Changing an antibody Fv against a UPF0235 protein

The target is UPF0235 protein ENV53_11625 from Candidatus Aminicenantes bacterium: MKKIRSEAETLLFKVRVKTKSSRPGVEVLGNDELLVRVRAAPERGQANEELCQLLARYFNRPRQAVTIISGVTSSSKRVVIEGVESASKPASGGKK

The starting Fv, numbered sequentially along each chain, is: VH: QVQLVQSGAEVKKPGASVKVSCKASGYTFTGYSIHWVRQAPGQGLEYMGWISFDSGRTNYAQKFQGRVTMTRDTSISTVYMEVRRLRSDDTAVYYCATIMNGKAVWGQGTLVTVSS VL: DIVMTQSPSSLSASVGDRVTITCRASQNVNELVHWYQHEPGKAPKLLIYAATVLQGGVTSRFSGSGSGTDFTLTISTLQPEDFATYYCLQSYSYPRTFGGGTKVDIK

Computed backbone of the complex, before any changes:
Amino acid sequence: MKKIRSEAETLLFKVRVKTKSSRPGVEVLGNDELLVRVRAAPERGQANEELCQLLARYFNRPRQAVTIISGVTSSSKRVVIEGVESASKPASGGKK
Amino acid sequence: QVQLVQSGAEVKKPGASVKVSCKASGYTFTGYSIHWVRQAPGQGLEYMGWISFDSGRTNYAQKFQGRVTMTRDTSISTVYMEVRRLRSDDTAVYYCATIMNGKAVWGQGTLVTVSS
Amino acid sequence: DIVMTQSPSSLSASVGDRVTITCRASQNVNELVHWYQHEPGKAPKLLIYAATVLQGGVTSRFSGSGSGTDFTLTISTLQPEDFATYYCLQSYSYPRTFGGGTKVDIK
Repeated sequence: MKKIRSEAETLLFKVRVKTKSSRPGVEVLGNDELLVRVRAAPERGQANEELCQLLARYFNRPRQAVTIISGVTSSSKRVVIEGVESASKPASGGKK
Repeated sequence: QVQLVQSGAEVKKPGASVKVSCKASGYTFTGYSIHWVRQAPGQGLEYMGWISFDSGRTNYAQKFQGRVTMTRDTSISTVYMEVRRLRSDDTAVYYCATIMNGKAVWGQGTLVTVSS
Repeated sequence: DIVMTQSPSSLSASVGDRVTITCRASQNVNELVHWYQHEPGKAPKLLIYAATVLQGGVTSRFSGSGSGTDFTLTISTLQPEDFATYYCLQSYSYPRTFGGGTKVDIK
């Protein structure tokens, strides 16, 4: 069976969050795990919103494609990203 | 208050084609994939495929490969789904849908009836 | 394509019963299974996103569980308004695929 086009995918990551970072960004830790550094303090809402914005930019998706499904108040979260095309999936150990 | 508004019901003969539209109201489809699902009378939900609004890339479930074409018009926030060479078992309600903030947003459905 | 095997295909239950509907994926889909309620004449209604996340506006009588290949939707105390057909949907791999549905009839 041959597919004609690339697929959009729904991805699920375990995300470890570091707050108060001077170098915000996304780092792939492998096996569907990400480290995300945010500038915001761990105050409720701000760090989570920055996290979702960074992930949306990393995967080239709108903000509304990113949903925290567990760990809202924890530094270890599970996050779903909708509509990720195969070409934009992070490689193991890759960075952006 | 986002809505997906679909075109009206259609009655077609076998062998014809039908083109159903799905228009976003209250936002644009920018950055989203739009999915199509149908339900024939007395049957379950059947996934047909999707289109990426930004790139126009599509993926069709194997059953529909070769008979279905999805397109979009970015200037009016509209996607189209066309089924060619219609058969009586293509009679169904056709839905468009997308996921926003972990929530499903569905069109109202479009009944397509195929009869001789 | 990933096959979602849903059981039972139908059931009859009384108001107040605990109802359990299962869905098995033909391969690992992580937590990327969603549960829909479908009533004739309406668009499907999302109940549970990503196996366990109850959607806003959905009664807490509904809950979901599972990961990997085995998933469950539970209605803790069946009410007359729960008369509908329920579908699981996987979004792990394209094409997305629905389970065959479970029609719940209330006696």

All structures and binding effects described here are computed, and none has been measured.

The first variant is VL Gln55Thr/Tyr94Thr. Gln55, in CDR-L2, has no lasting contact with the target, while Tyr94, in CDR-L3, lies against target Glu7 and Glu9. With these changes, the predicted complex seems more tightly bound, and this becomes the best design so far. Thr55 stays off the target, Thr94 keeps the Glu7 contact, and VH Trp50 gains a hydrogen bond to target Glu9. Removing the ring may free Glu9 for that bond.

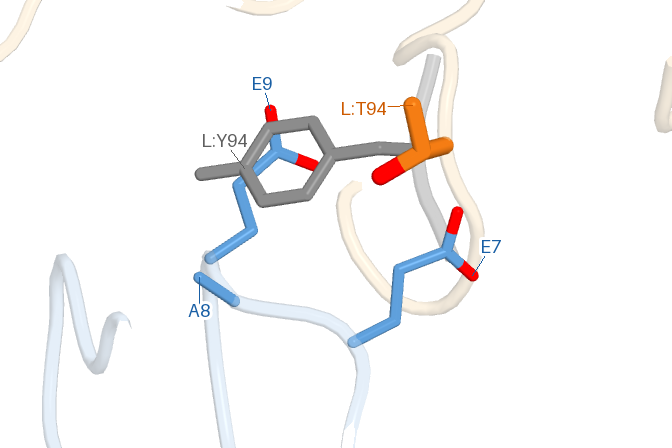
VL Tyr94Thr beside target Glu7, Ala8 and Glu9, with the old side chain gray, the new one orange and the target's residues blue. Throughout, dashed lines are the polar contacts of just the one model drawn; the text counts only contacts that most of the models share.

Next comes VH Tyr32Asp with VL Thr94Asn. Tyr32, in CDR-H1, rests on target Gln64, and Thr94 on target Glu7. The model predicts essentially unaltered binding, so neither change is kept. Asp32 only grazes target Arg61, Asn94 hydrogen-bonds to the Glu7 backbone, and VH Trp50 loses its bond to Glu9. Gains and losses may roughly cancel.

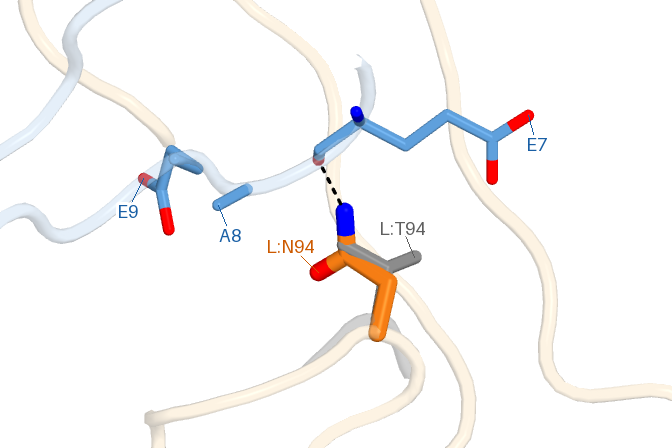
VL Thr94Asn beside target Glu7, Ala8 and Glu9.

In VH Ser33Gln/Ser52Arg, the old Ser33 of CDR-H1 just brushes target Gly83, and Ser52 of CDR-H2 hydrogen-bonds to target Glu85. The pair seems to leave predicted affinity intact and is set aside. Gln33 makes only glancing contacts. Arg52 forms a salt bridge with Glu85 and bonds to the Gly83 backbone, but it sits near the positive target Arg61, and VH Ser55 loses its bond to Glu85. Those costs could offset the new attraction.

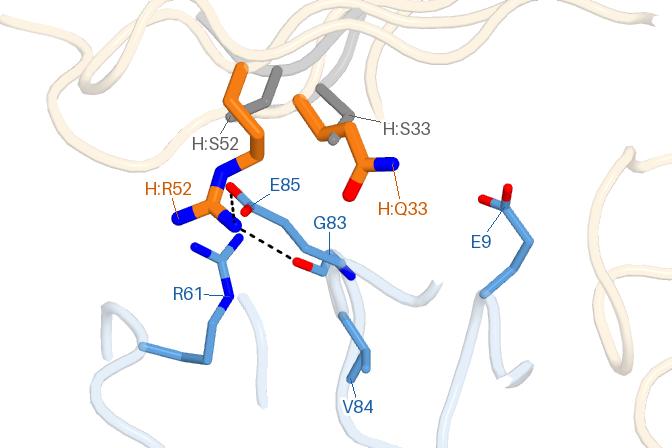
VH Ser33Gln/Ser52Arg with target Arg61, Gly83 and Glu85.

VH Arg57Leu with VL Thr94Arg removes a CDR-H2 salt bridge to target Glu85 and replaces the threonine lying on target Glu7. This sequence is predicted to bind more tightly, and both changes are carried forward. Leu57 rests against Glu85. Arg94 forms a salt bridge with target Glu9, pairs backbone to backbone with Glu7, and bonds to the backbones of Ala8 and Val84. Nearby, VL Ser91 and Tyr92 gain backbone bonds to target Thr10 and Glu9, and Tyr92 bonds to Arg5. A long, positive hydrogen-bond donor suits this acidic loop and may steady it against CDR-L3, though Leu57 could also contribute.

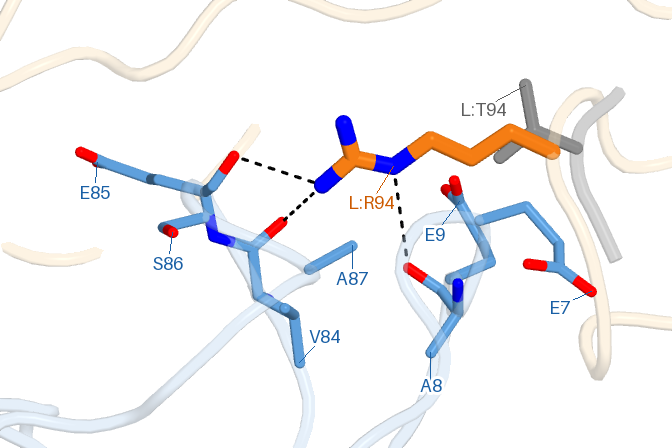
VL Thr94Arg with target Glu7, Ala8, Glu9 and Val84.

The next variant combines VH Ser33Asp with VL Tyr49Lys. Ser33 skims target Gly83, while Tyr49, a framework residue, covers target Ile69 and Val80 and hydrogen-bonds to Glu82. When these changes are applied, predicted binding weakens sharply, and they are dropped. The model cannot place the Fv reliably, so any explanation is tentative. Lysine lacks a flat ring to cover the hydrophobic strand residues, and aspartate would add negative charge near target Glu85.

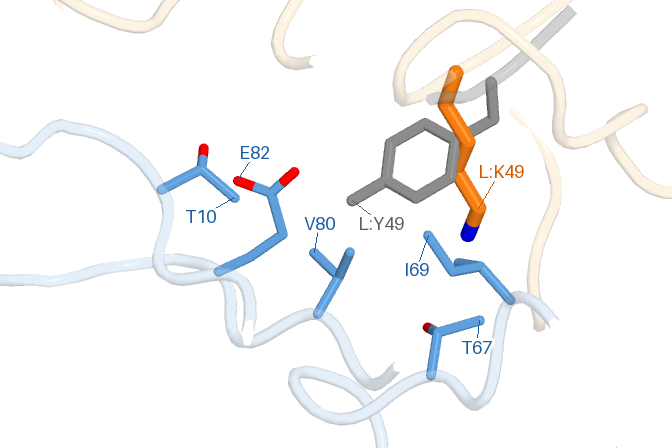
VL Tyr49Lys, laid onto the earlier design's pose, with target Ile69, Val80 and Glu82.

VL Tyr49Met/Arg94Leu replaces the same tyrosine along with the arginine that holds target Glu7, Ala8 and Glu9. With this pair, the modelled complex seems far more loosely bound, and the best design so far stands. No dependable binding position emerges. Both replacements are hydrophobic, but methionine is a poor stand-in for the hydroxyl that meets target Glu82, and leucine cannot form a salt bridge. Either loss could matter.

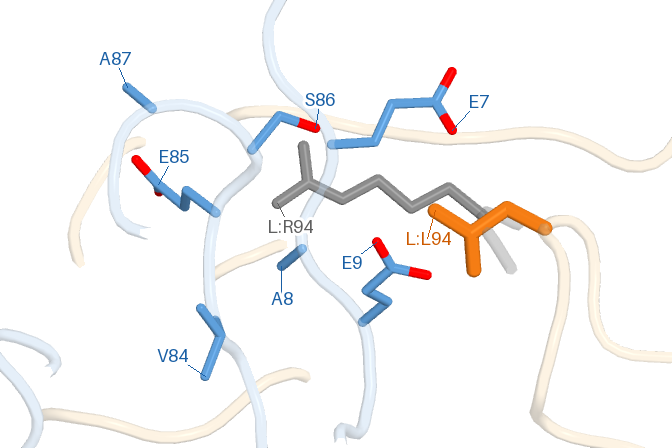
VL Arg94Leu with target Glu7, Ala8, Glu9 and Val84.

VH Tyr27Thr/Ser55Leu changes two hydrogen-bonding residues: Tyr27 in CDR-H1 reaches target Gln64, and Ser55 in CDR-H2 reaches target Glu85. The prediction is impaired binding, so the variant is discarded. Neither new residue stays in touch with the target, and VH Gly31 loses its backbone bond to target Arg61. Threonine is probably too short, and leucine has no hydroxyl to offer a carboxylate.

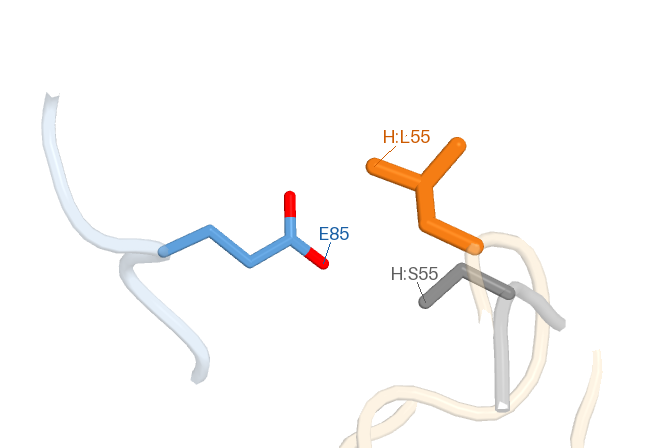
VH Ser55Leu beside target Glu85.

In VL Leu32Tyr/Val53Lys, the outgoing Leu32 of CDR-L1 sits on target Thr10 and Leu12, and Val53 of CDR-L2 on target Ile69. These changes seem to diminish predicted affinity greatly and are not kept. The Fv's placement becomes uncertain, leaving no contacts to interpret. Tyrosine may be too bulky here, or lysine's charge may be unwelcome beside Ile69.

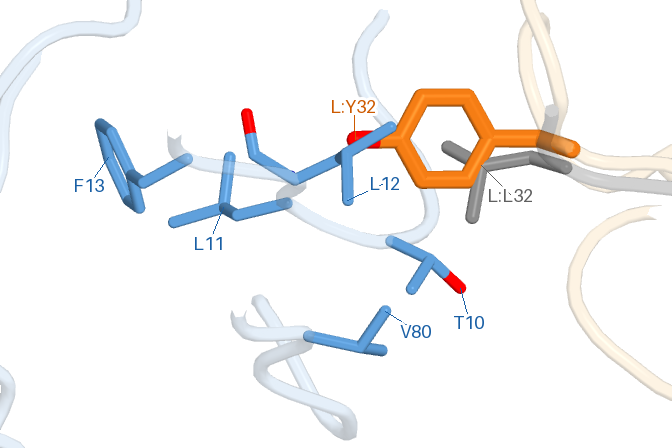
VL Leu32Tyr, laid onto the earlier design's pose, with target Thr10, Leu12 and Val80.

VL Ala50Ile/Tyr92Arg follows. Ala50, in CDR-L2, hardly reaches target Ile69, whereas Tyr92, in CDR-L3, packs and hydrogen-bonds with target Arg5 and pairs with the Glu9 backbone. This sequence is expected to bind more loosely and is left behind. Ile50 does spread over target Leu12, Ile69 and Val80, but VL Leu32 loses Leu12. Arg92 only skims target Glu7 to Glu9, and VL Ser93 also lets go of Arg5. The added packing apparently cannot make up for releasing that arginine.

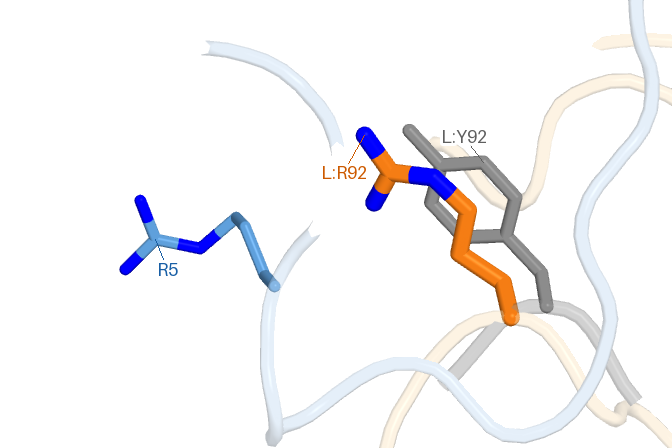
VL Tyr92Arg beside target Arg5.

VH Tyr32Ser with VL Arg94Phe replaces the ring on target Gln64 and the salt bridge to target Glu9. When both are applied, the computed interaction weakens, and neither is retained. Ser32 falls out of contact. Phe94 lies on Glu9 without bonding to it, while VL Ser91 loses its bonds to target Thr10 and VL Tyr92 loses a bond to Arg5. This suggests that Arg94 supports its neighbors' contacts too.

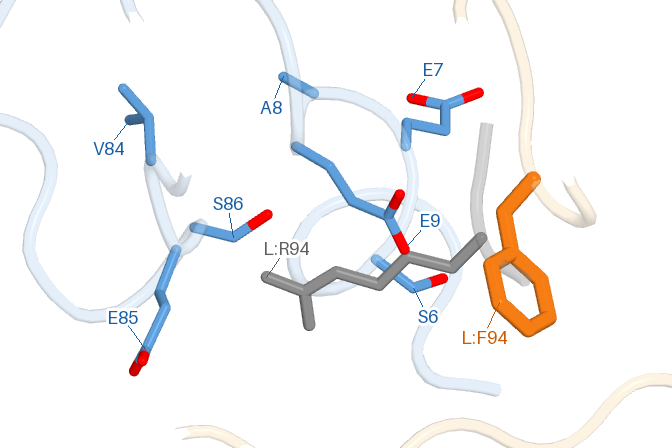
VL Arg94Phe with target Glu7, Ala8 and Glu9.

VH Leu57Arg with VL Arg94Trp restores the original arginine where leucine meets target Glu85, and replaces the one bound to target Glu9. The predicted complex seems more loosely bound, so Leu57 and Arg94 stay. The Fv shifts on the target, with Arg57 bonding to target Ser86 and Trp94 resting on Ala8. VL Ser91 again loses Thr10, and VH Tyr32 leaves Gln64. A large ring seems unable to reproduce arginine's polar network, although the two changes cannot be separated.

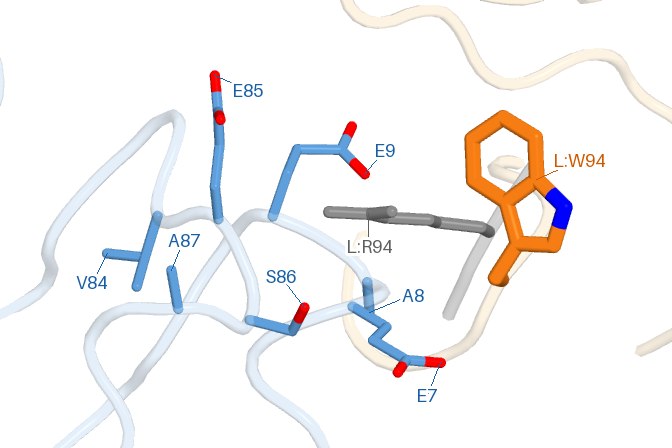
VL Arg94Trp with target Glu7, Ala8 and Glu9.

VL Tyr49Arg/Ser93His changes the tyrosine over target Ile69, Val80 and Glu82, plus a CDR-L3 serine that hydrogen-bonds to target Arg5. The model predicts severely impaired binding, and the pair is dropped. It finds no trustworthy arrangement for the complex. Arginine could in principle pair with Glu82, yet lysine, methionine and arginine at position 49 have all accompanied large predicted losses. That points to the tyrosine, even though each came with a second change.

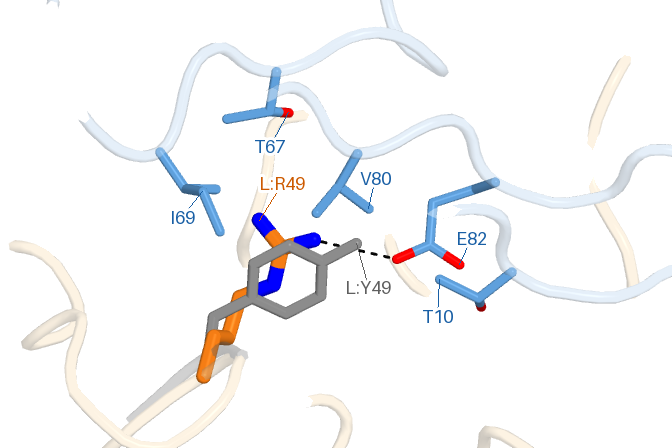
VL Tyr49Arg with target Ile69, Val80 and Glu82.

VH Ser55Lys with VL Tyr92Ser replaces a hydroxyl bonded to target Glu85 and the ring against target Arg5. The combination seems to diminish predicted affinity and is not adopted. Lys55 makes a salt bridge with Glu85, but Ser92 has no persistent contact, and VL Ser91 loses a bond to target Thr10. As with Arg92, a gain elsewhere seems insufficient once the tyrosine is gone.

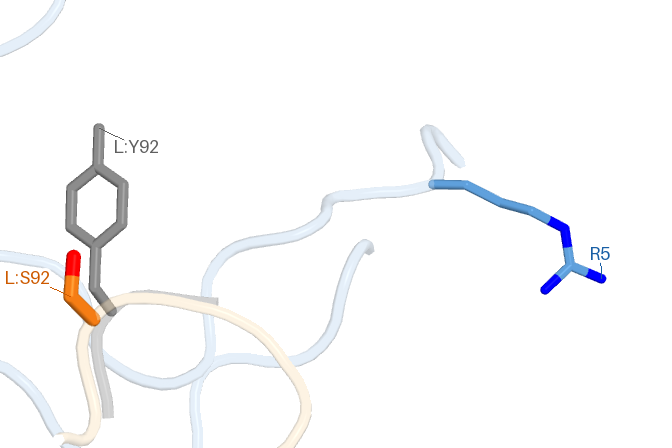
VL Tyr92Ser beside target Arg5.

Next is VH Tyr27Phe with VL Arg96Leu. Tyr27 hydrogen-bonds to target Gln64, and Arg96, in CDR-L3, forms salt bridges with target Glu9 and Glu82. This sequence is predicted to bind more loosely and is set aside. Phe27, lacking the hydroxyl, loses contact. Leu96 still touches Glu9 but cannot balance either charge, and the bonds from VL Tyr92 to Glu9 and VL Ser93 to Arg5 disappear. Arg96 probably helps tie the two acidic loops to the binder.

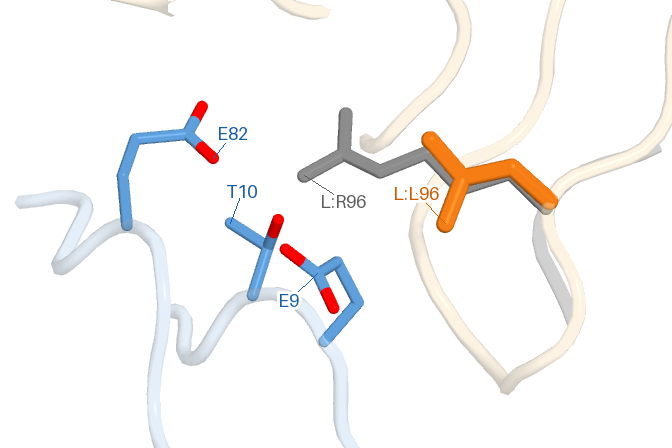
VL Arg96Leu with target Glu9, Thr10 and Glu82.

VH Ser33His with VL Val53Leu enlarges the serine that brushes target Gly83 and the valine on target Ile69. When these changes are applied, predicted binding strengthens, and both are kept. His33 hydrogen-bonds to the Gly83 backbone and packs against Gly83 and Glu85, a fit that glutamine did not achieve. Leu53 stays on Ile69, VL Tyr49 gains target Thr67, and VL Leu32 trades target Thr10 for Val80. Better filling on either side could explain the improvement.

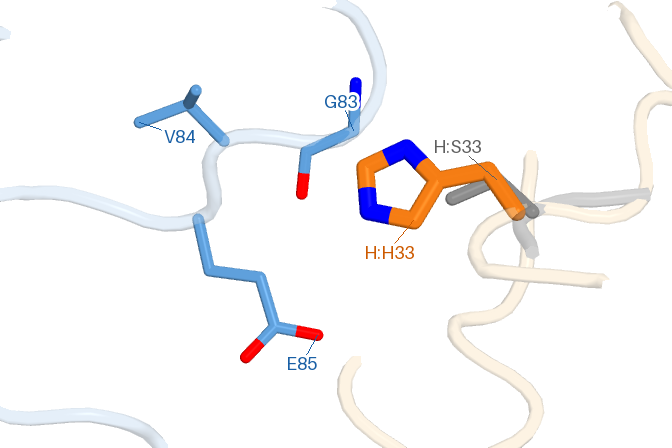
VH Ser33His with target Gly83, Val84 and Glu85.

That variant is the best overall, with far stronger predicted binding than the start. It carries VH Ser33His/Arg57Leu and VL Val53Leu/Gln55Thr/Tyr94Arg: VH: QVQLVQSGAEVKKPGASVKVSCKASGYTFTGYHIHWVRQAPGQGLEYMGWISFDSGLTNYAQKFQGRVTMTRDTSISTVYMEVRRLRSDDTAVYYCATIMNGKAVWGQGTLVTVSS VL: DIVMTQSPSSLSASVGDRVTITCRASQNVNELVHWYQHEPGKAPKLLIYAATLLTGGVTSRFSGSGSGTDFTLTISTLQPEDFATYYCLQSYSRPRTFGGGTKVDIK

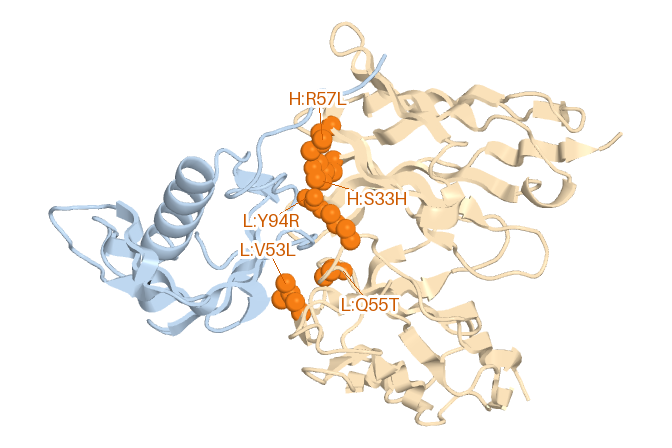
The whole final complex, with the target pale blue, the binder pale orange and the side chains that differ from the start as orange spheres.

Because the changes came in pairs, preferences at single positions remain inferences. The predictions favor a CDR-L3 that binds along the target's loop from Arg5 to Thr10: arginines at VL 94 and 96 for Glu9 and Glu82, tyrosine at VL 92 for Arg5, and serines at VL 91 and 93 for hydrogen bonds. Over target Leu12, Ile69 and Val80, they favor VL Tyr49 flanked by leucines at VL 32 and 53. Around target Gly83 and Glu85, they favor histidine at VH 33, serines at VH 52 and 55, and leucine at VH 57, with the CDR-H1 tyrosines retained near Gln64.

The predictions argue against replacing VL Tyr49 or Tyr92, swapping the CDR-L3 arginines for hydrophobic residues, or placing charge over the hydrophobic strands. Extra salt bridges to target Glu85 brought no net predicted gain in the variants that added them.